# Antibody mutations against a Roseburia helix-turn-helix protein

The target was an HTH cro/C1-type domain-containing protein from an unclassified Roseburia, possibly represented here by a single domain.

Target sequence: MNIDILFKKEYNAIYKKIFPESENIMSWNLLKRERKMAKTITEKLAIYIADNHLSVTQVARDTAISEDKLQVGAKESLNATEFLELCSYLNVKPEELKKW

The binder was an antibody Fv, numbered sequentially along each chain.

Starting design: VH: QVQLTESGPGLVAPSQSLSITCTVSGFSLTSHAVHWVRQPPGKGLEWLVVIYFDGTTSYNSALKSRLSISKDNSKSQVFLKMNSLQTDDTAMYYCARRTGMDYWGQGTTLTVSS VL: DIELTQSPATLSVTPGDSVSLSCRASQSISLNLHWYQQKSHESPRLLIKYADMLDSGIPSRFSGSGSGTDFTLSINSVETEDFGMYFCQQSYSRVLTFGGGTKLEIK

In silico complex, binder last:
Amino acid sequence: MNIDILFKKEYNAIYKKIFPESENIMSWNLLKRERKMAKTITEKLAIYIADNHLSVTQVARDTAISEDKLQVGAKESLNATEFLELCSYLNVKPEELKKW
Amino acid sequence: QVQLTESGPGLVAPSQSLSITCTVSGFSLTSHAVHWVRQPPGKGLEWLVVIYFDGTTSYNSALKSRLSISKDNSKSQVFLKMNSLQTDDTAMYYCARRTGMDYWGQGTTLTVSS
Amino acid sequence: DIELTQSPATLSVTPGDSVSLSCRASQSISLNLHWYQQKSHESPRLLIKYADMLDSGIPSRFSGSGSGTDFTLSINSVETEDFGMYFCQQSYSRVLTFGGGTKLEIK
């Protein structure tokens, strides 16, 4: 049941493509759910970066993601694009983070 | 389910070389680092070496000249080699996943004795 | 190398007591400190990562605190299964080190 962390984001991206002007289509319950999920995933990836002694500065430069989102204890969450780009950069399958 | 299992020779004579293998399952060696840690009987933990997801490594400073680590990603195996064994290398040898080491093997005992 | 000094070496307590174990680093390691439990004849088990983050499945009576050079593992109301060895480990350096351990034993 990995409605795949990305599955919801893919649905939102497809939905936005079909209805580009509608900001009201995402329910606020869905927004809260995505925000909580994004916070958990952001922390897991920050820990992964720390675990592997990767340079936060270099990762930030290469992915164009703020360092504030890449450190353990980050207060800001990755957005959908940043999440996917970071997973790709790290060669991590998004669905595997559930097992971390 | 994440699992790590060590296998080695058990008993080795002084001055010989050690080769031990960590076989992993439930995760990919292209995603996670694997460490080797040893524990002499009745003593504490001593970190030996790590191999990271990208194949880069780092070694215990005092043991670096005698240690090497390698892996075969397709076989899910990590290999530890240690040269010039002495009796004080007698210990339980563990492999463990990640740097906050969240999963450990059961360990394999190495005894170095004449 | 970064030295970790754990104290006390041995801590004798009665089940139900609350205790604190100390780990002191020879230089600042920021939050890069992890705690492990090792029971007799078992492999170590991760308790706390990055100073205060409880690992999955670890009982909430365990907690970690500290940063820089001084770190504490706290056990609120020790249970009989908590007796054993406790080790800290730093990952600030690419050359990792463990502390010498604290033995938690029944009084």

The site centered on a target helix bearing Glu43, Ile47, Tyr48, Ala50, Asp51 and Asn52, with His53, Val72 and Trp100 in nearby loops. All structures and binding effects described here were computational estimates, and none was measured. Each variant was built from, and compared with, the best design so far, called the working design.

## 1. Light-chain S91K + S93E

Light-chain S91K + S93E was predicted to be severely damaging. Both CDR-L3 serines had hydrogen-bonded to target His53 through their backbones, and the variant could not be placed reliably on the target. Long, charged side chains may have disturbed the loop, though neither mutation could be blamed individually.

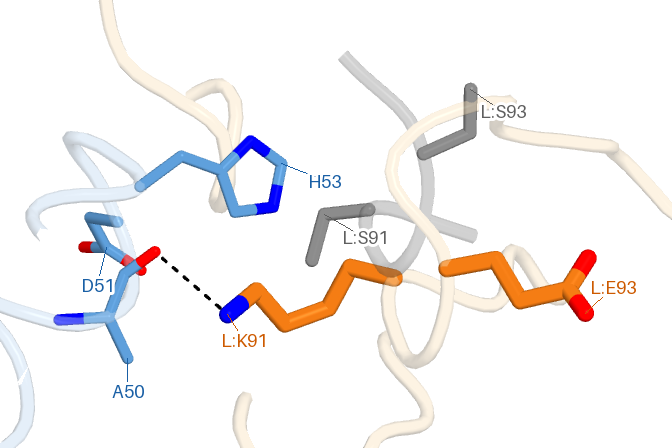
Light-chain S91K + S93E near target Ala50, Asp51 and His53, with old side chains in gray, new ones in orange and target residues in blue. Each close-up shows one of several predicted models, with close polar atoms joined by dashes; the text goes by what most predictions agree on, which may be fewer bonds.

## 2. Light-chain Y50V

With light-chain Y50V, predicted affinity was far lower. This CDR-L2 tyrosine had rested against target Ile47, Ala50 and Val72 and hydrogen-bonded to Asp51. Valine, short and without a hydroxyl, presumably could fill neither role, and no dependable binding mode emerged.

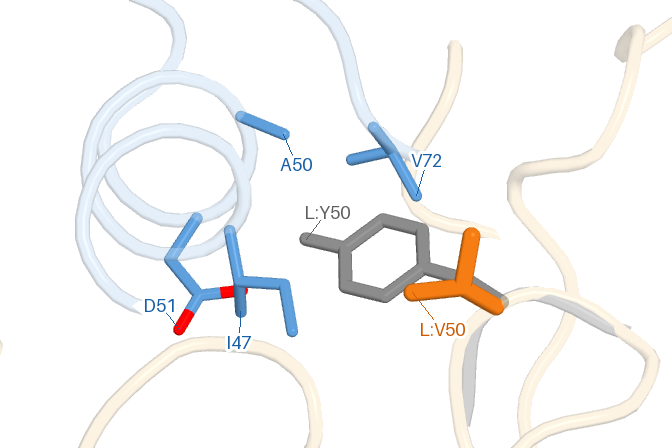
Light-chain Y50V laid onto the earlier design's pose, with target Ile47, Ala50, Asp51 and Val72.

## 3. Heavy-chain F53V + T99A

Heavy-chain F53V + T99A was predicted to be advantageous and became the working design. In CDR-H2, Phe53 had lain against target Asn52, whereas valine only grazed Tyr48 and Asn52. In CDR-H3, Ala99 still touched target Asp51 but lacked the threonine's hydrogen bond to its backbone. These diminished contacts did not explain the gain.

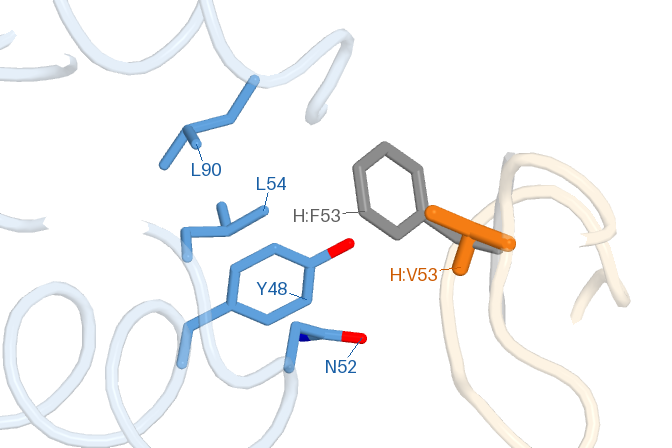
Heavy-chain F53V beside target Tyr48, Asn52, Leu54 and Leu90.

## 4. Light-chain M53N + S93L

The calculation strongly disfavored light-chain M53N + S93L. Met53 of CDR-L2 had covered target Glu43 and Ile47, which the shorter, polar asparagine scarcely reached. Light-chain Leu93 preserved the backbone hydrogen bond to target His53, and light-chain Tyr50 gained packing against Asp51. Lost nonpolar contact at light-chain position 53 was a plausible but unproven cause.

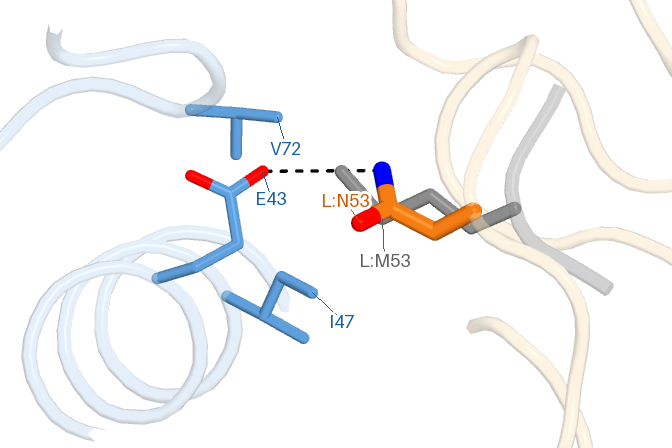
Light-chain M53N with target Glu43, Ile47 and Val72.

## 5. Heavy-chain V53Q + R98Y, light-chain Y50M + M53K

Heavy-chain V53Q + R98Y with light-chain Y50M + M53K was predicted to be highly deleterious. The heavy-chain mutations replaced a marginal valine contact and the CDR-H3 arginine that formed a salt bridge with target Asp51. The light-chain pair replaced the residues covering target Ile47. With the complex left uncertain, the separate effects could not be resolved.

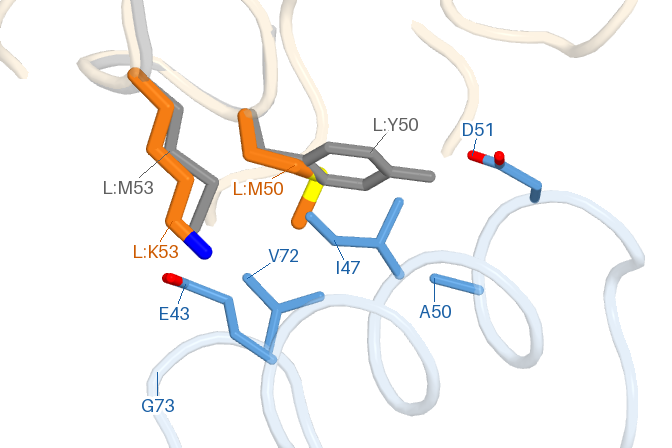
Light-chain Y50M + M53K laid onto the earlier design's pose, with target Glu43, Ile47, Ala50, Asp51, Val72 and Gly73.

## 6. Light-chain S91R + L96P

Predicted affinity fell sharply with light-chain S91R + L96P. Arg91 traded the serine's backbone hydrogen bond to target His53 for a salt bridge with Asp51, while Pro96 lost the leucine's faint contact with His53. The antibody shifted, heavy-chain Arg98 lost its own bridge to Asp51, and hydrogen bonds from heavy-chain His32 to target Trp100 and heavy-chain Tyr52 to target His53 disappeared. The new ion pair apparently displaced an existing one, although proline may also have reshaped CDR-L3.

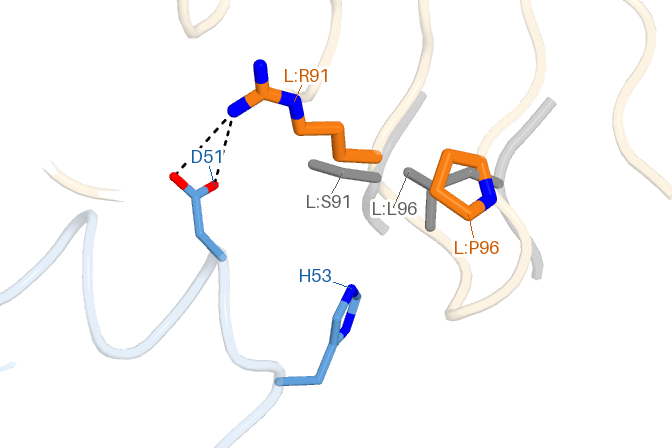
Light-chain S91R + L96P near target Asp51 and His53.

## 7. Light-chain L31E

Light-chain L31E was strongly disfavored by the calculation. Leucine and glutamate at this CDR-L1 position each just brushed target Val72, so the contacts offered little explanation. A negative charge may have been costly beside that nonpolar side chain.

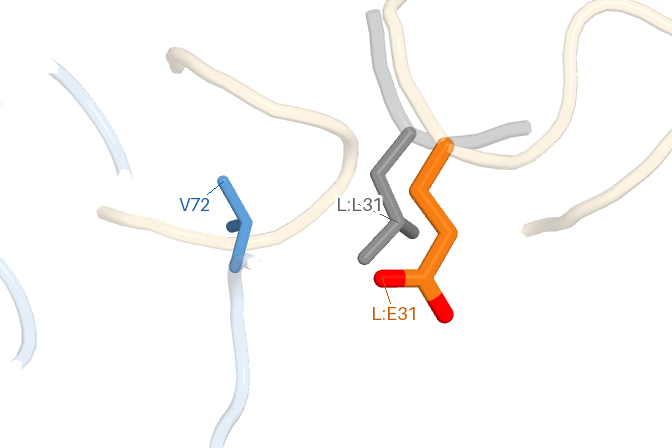
Light-chain L31E beside target Val72.

## 8. Light-chain Y50L

Light-chain Y50L was predicted to be very damaging. As with valine, no credible complex formed once the tyrosine's contacts with target Ile47, Ala50, Asp51 and Val72 were disturbed. A larger aliphatic group was therefore insufficient, suggesting a need for the flat ring, the hydroxyl or both.

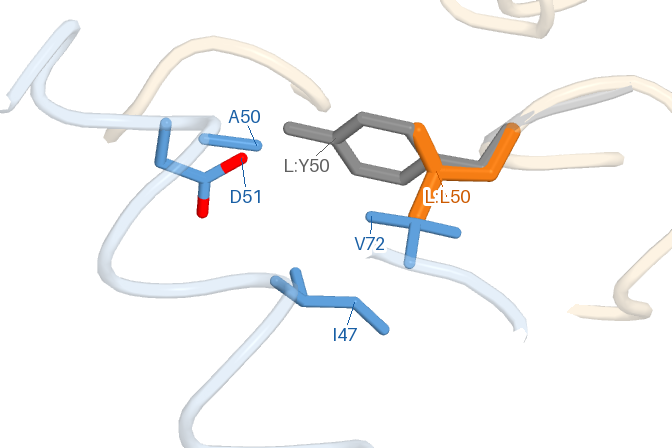
Light-chain Y50L laid onto the earlier design's pose, with target Ile47, Ala50, Asp51 and Val72.

## 9. Heavy-chain R98Q

For heavy-chain R98Q, predicted affinity was much lower. Glutamine still lay against target Asp51 but, being uncharged, could not form the salt bridge. Hydrogen bonds from heavy-chain His32 to target Trp100 and from light-chain Tyr50 to the Asp51 backbone also vanished. This single mutation suggested that the arginine both paired with the acid and steadied neighboring contacts.

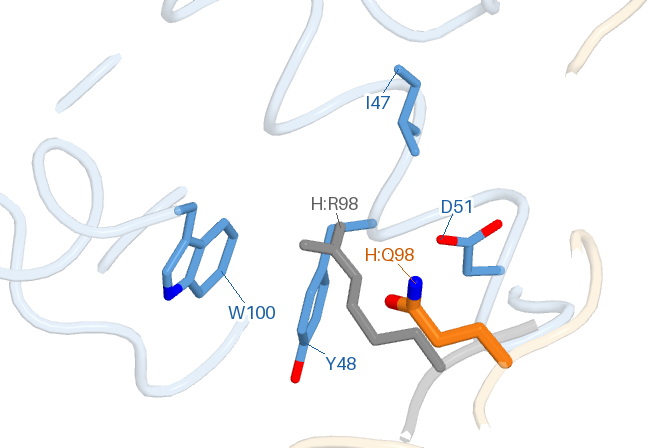
Heavy-chain R98Q among target Ile47, Tyr48, Asp51 and Trp100.

## 10. Light-chain L96F

Light-chain L96F was predicted to be deleterious, though less so than the earlier setbacks. Phenylalanine pressed against target His53, which leucine had hardly touched, but light-chain Ser93 lost its backbone hydrogen bond to that histidine. The added bulk may have pushed His53 away from its fit with CDR-L3.

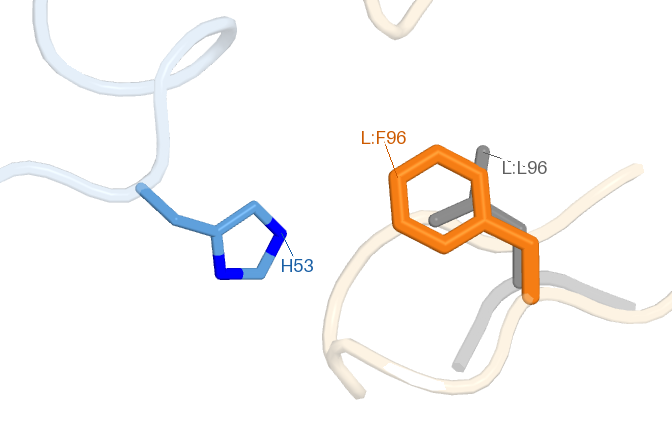
Light-chain L96F next to target His53.

## 11. Heavy-chain S31R + H32M + Y52T, light-chain Y50N

Heavy-chain S31R + H32M + Y52T with light-chain Y50N was heavily disfavored by the calculation. In CDR-H1, Ser31 had made a backbone hydrogen bond to target Tyr48, and His32 had contacted Tyr48 and Trp100. Heavy-chain Tyr52 had engaged target Asn52 and His53, and light-chain Tyr50 the patch around Ile47. Removing these rings together probably stripped away too much surface, and no reliable binding mode remained.

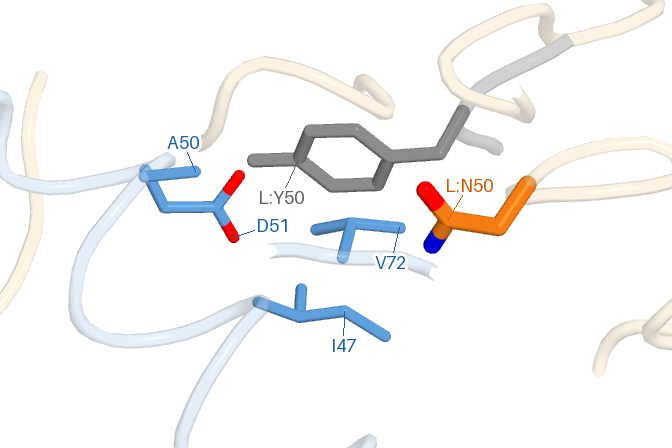
Light-chain Y50N with target Ile47, Ala50, Asp51 and Val72.

## 12. Heavy-chain S31Y + A33T, light-chain Y50F + S93T

Heavy-chain S31Y + A33T with light-chain Y50F + S93T was predicted to be beneficial, and all four mutations entered the working design. Heavy-chain Tyr31 gave up the serine's bond to target Tyr48 but reached Val92, Glu96 and Trp100 and hydrogen-bonded to the Lys93 backbone. Heavy-chain Thr33 bonded to target Asp51, where alanine had merely skimmed Asn52.

Light-chain Phe50 stayed against target Ile47, Ala50 and Val72 without the tyrosine's hydrogen bonds, suggesting that the ring mattered more than the hydroxyl. Light-chain Thr93 only grazed target His53. Elsewhere in the heavy chain, Tyr52 exchanged its hydrogen bond to target His53 for packing, His32 left target Tyr48, and Ala99 left target Asp51. The broader CDR-H1 footprint may have outweighed these losses, but no mutation was tested alone.

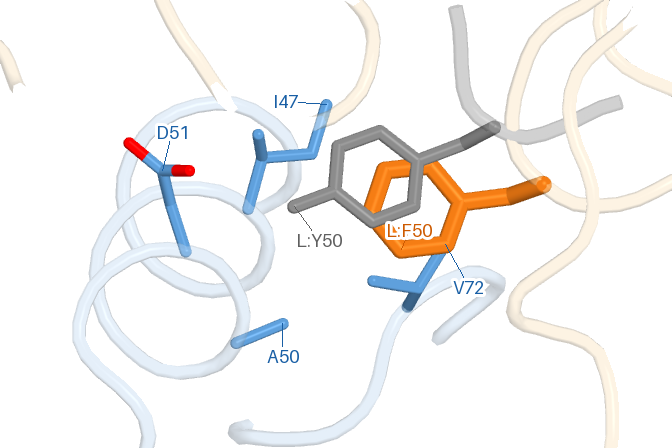
Light-chain Y50F with target Ile47, Ala50, Asp51 and Val72.

## 13. Heavy-chain H32F

Predicted affinity was higher with heavy-chain H32F, which was carried forward. Both rings lay against target Trp100, but the less polar phenylalanine probably suited the indole better. Heavy-chain Val53 and light-chain Ser91 gained backbone hydrogen bonds to target Asn52 and His53, respectively. Heavy-chain Ala99 regained contact with target Asp51, while heavy-chain Tyr52 ceased packing against His53.

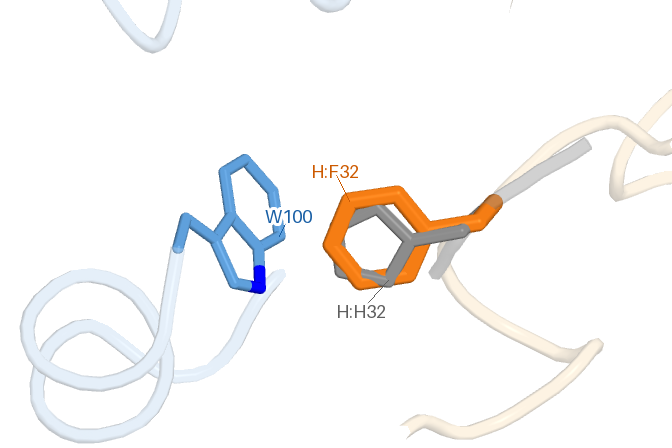
Heavy-chain H32F beside target Trp100.

## 14. Heavy-chain Y31F + G100D, light-chain T93N + L96F

Heavy-chain Y31F + G100D with light-chain T93N + L96F was predicted to be markedly damaging. Heavy-chain Phe31 retained the packing against target Val92, Glu96 and Trp100, and light-chain Asn93 kept the backbone bond to His53. Light-chain Phe96 again pressed on that histidine, and heavy-chain Val53 lost its bond to target Asn52. Heavy-chain Asp100 brushed target Ile47, where glycine had brushed Asp51. An acid so near Asp51 may have been repelled, adding to the cost seen earlier for L96F.

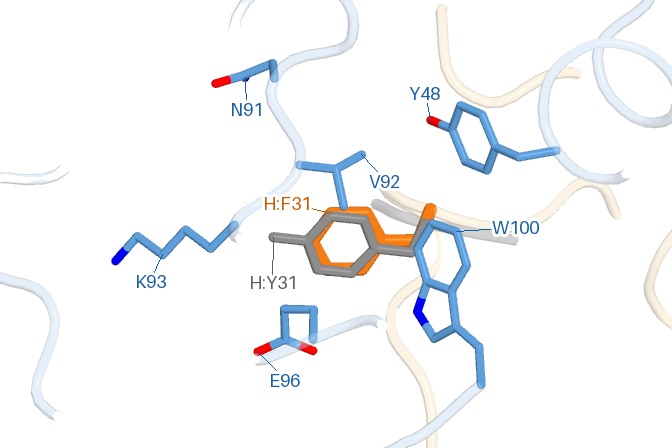
Heavy-chain Y31F among target Tyr48, Asn91, Val92, Lys93, Glu96 and Trp100.

## 15. Heavy-chain F32T + G100N, light-chain F50Y + R94F

Heavy-chain F32T + G100N with light-chain F50Y + R94F gave far lower predicted affinity. The mutations removed the heavy-chain ring on target Trp100, enlarged the glycine beside target Asp51 and replaced the light-chain arginine lying against target His53. The resulting complex was too uncertain to interpret. Because light-chain Tyr50 had been accommodated earlier, the other mutations were likelier causes.

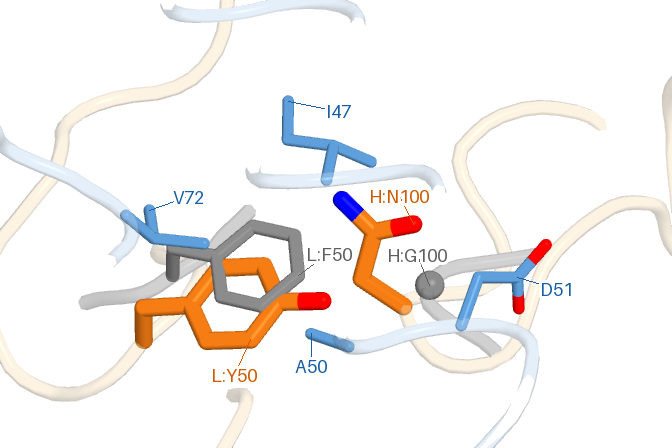
Light-chain F50Y and heavy-chain G100N with target Ile47, Ala50, Asp51 and Val72.

## What the predictions favored

Variant 13 was the best design, with a confidently modeled interface and much higher predicted affinity than the start. It carried heavy-chain S31Y + H32F + A33T + F53V + T99A and light-chain Y50F + S93T.

Final design: VH: QVQLTESGPGLVAPSQSLSITCTVSGFSLTYFTVHWVRQPPGKGLEWLVVIYVDGTTSYNSALKSRLSISKDNSKSQVFLKMNSLQTDDTAMYYCARRAGMDYWGQGTTLTVSS VL: DIELTQSPATLSVTPGDSVSLSCRASQSISLNLHWYQQKSHESPRLLIKFADMLDSGIPSRFSGSGSGTDFTLSINSVETEDFGMYFCQQSYTRVLTFGGGTKLEIK

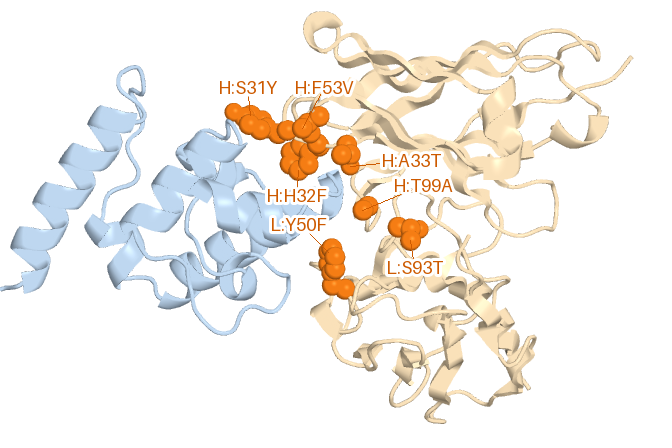
The final complex, with the target in pale blue, the binder in pale orange and side chains differing from the start as orange spheres.

The predictions favored a positive partner for target Asp51, supplied by heavy-chain Arg98, with aromatic packing around it. Light-chain position 50 suited a ring over target Ile47, Ala50 and Val72, with the hydroxyl apparently optional. Heavy-chain Phe32 suited target Trp100, and heavy-chain Tyr31 extended that contact to Val92 and Glu96. Light-chain Met53 supplied a long, nonpolar side chain against target Glu43.

Target Asn52 and His53 were held by heavy-chain Tyr52, light-chain Arg94 and backbone hydrogen bonds from modest residues at heavy-chain position 53 and light-chain positions 91 and 93.

The calculations argued against aliphatic residues at light-chain position 50, neutralizing heavy-chain Arg98, glutamate at light-chain position 31 and phenylalanine at light-chain position 96. On weaker evidence from combined mutations, they also favored keeping light-chain Ser91 small and uncharged and leaving heavy-chain Gly100 unchanged.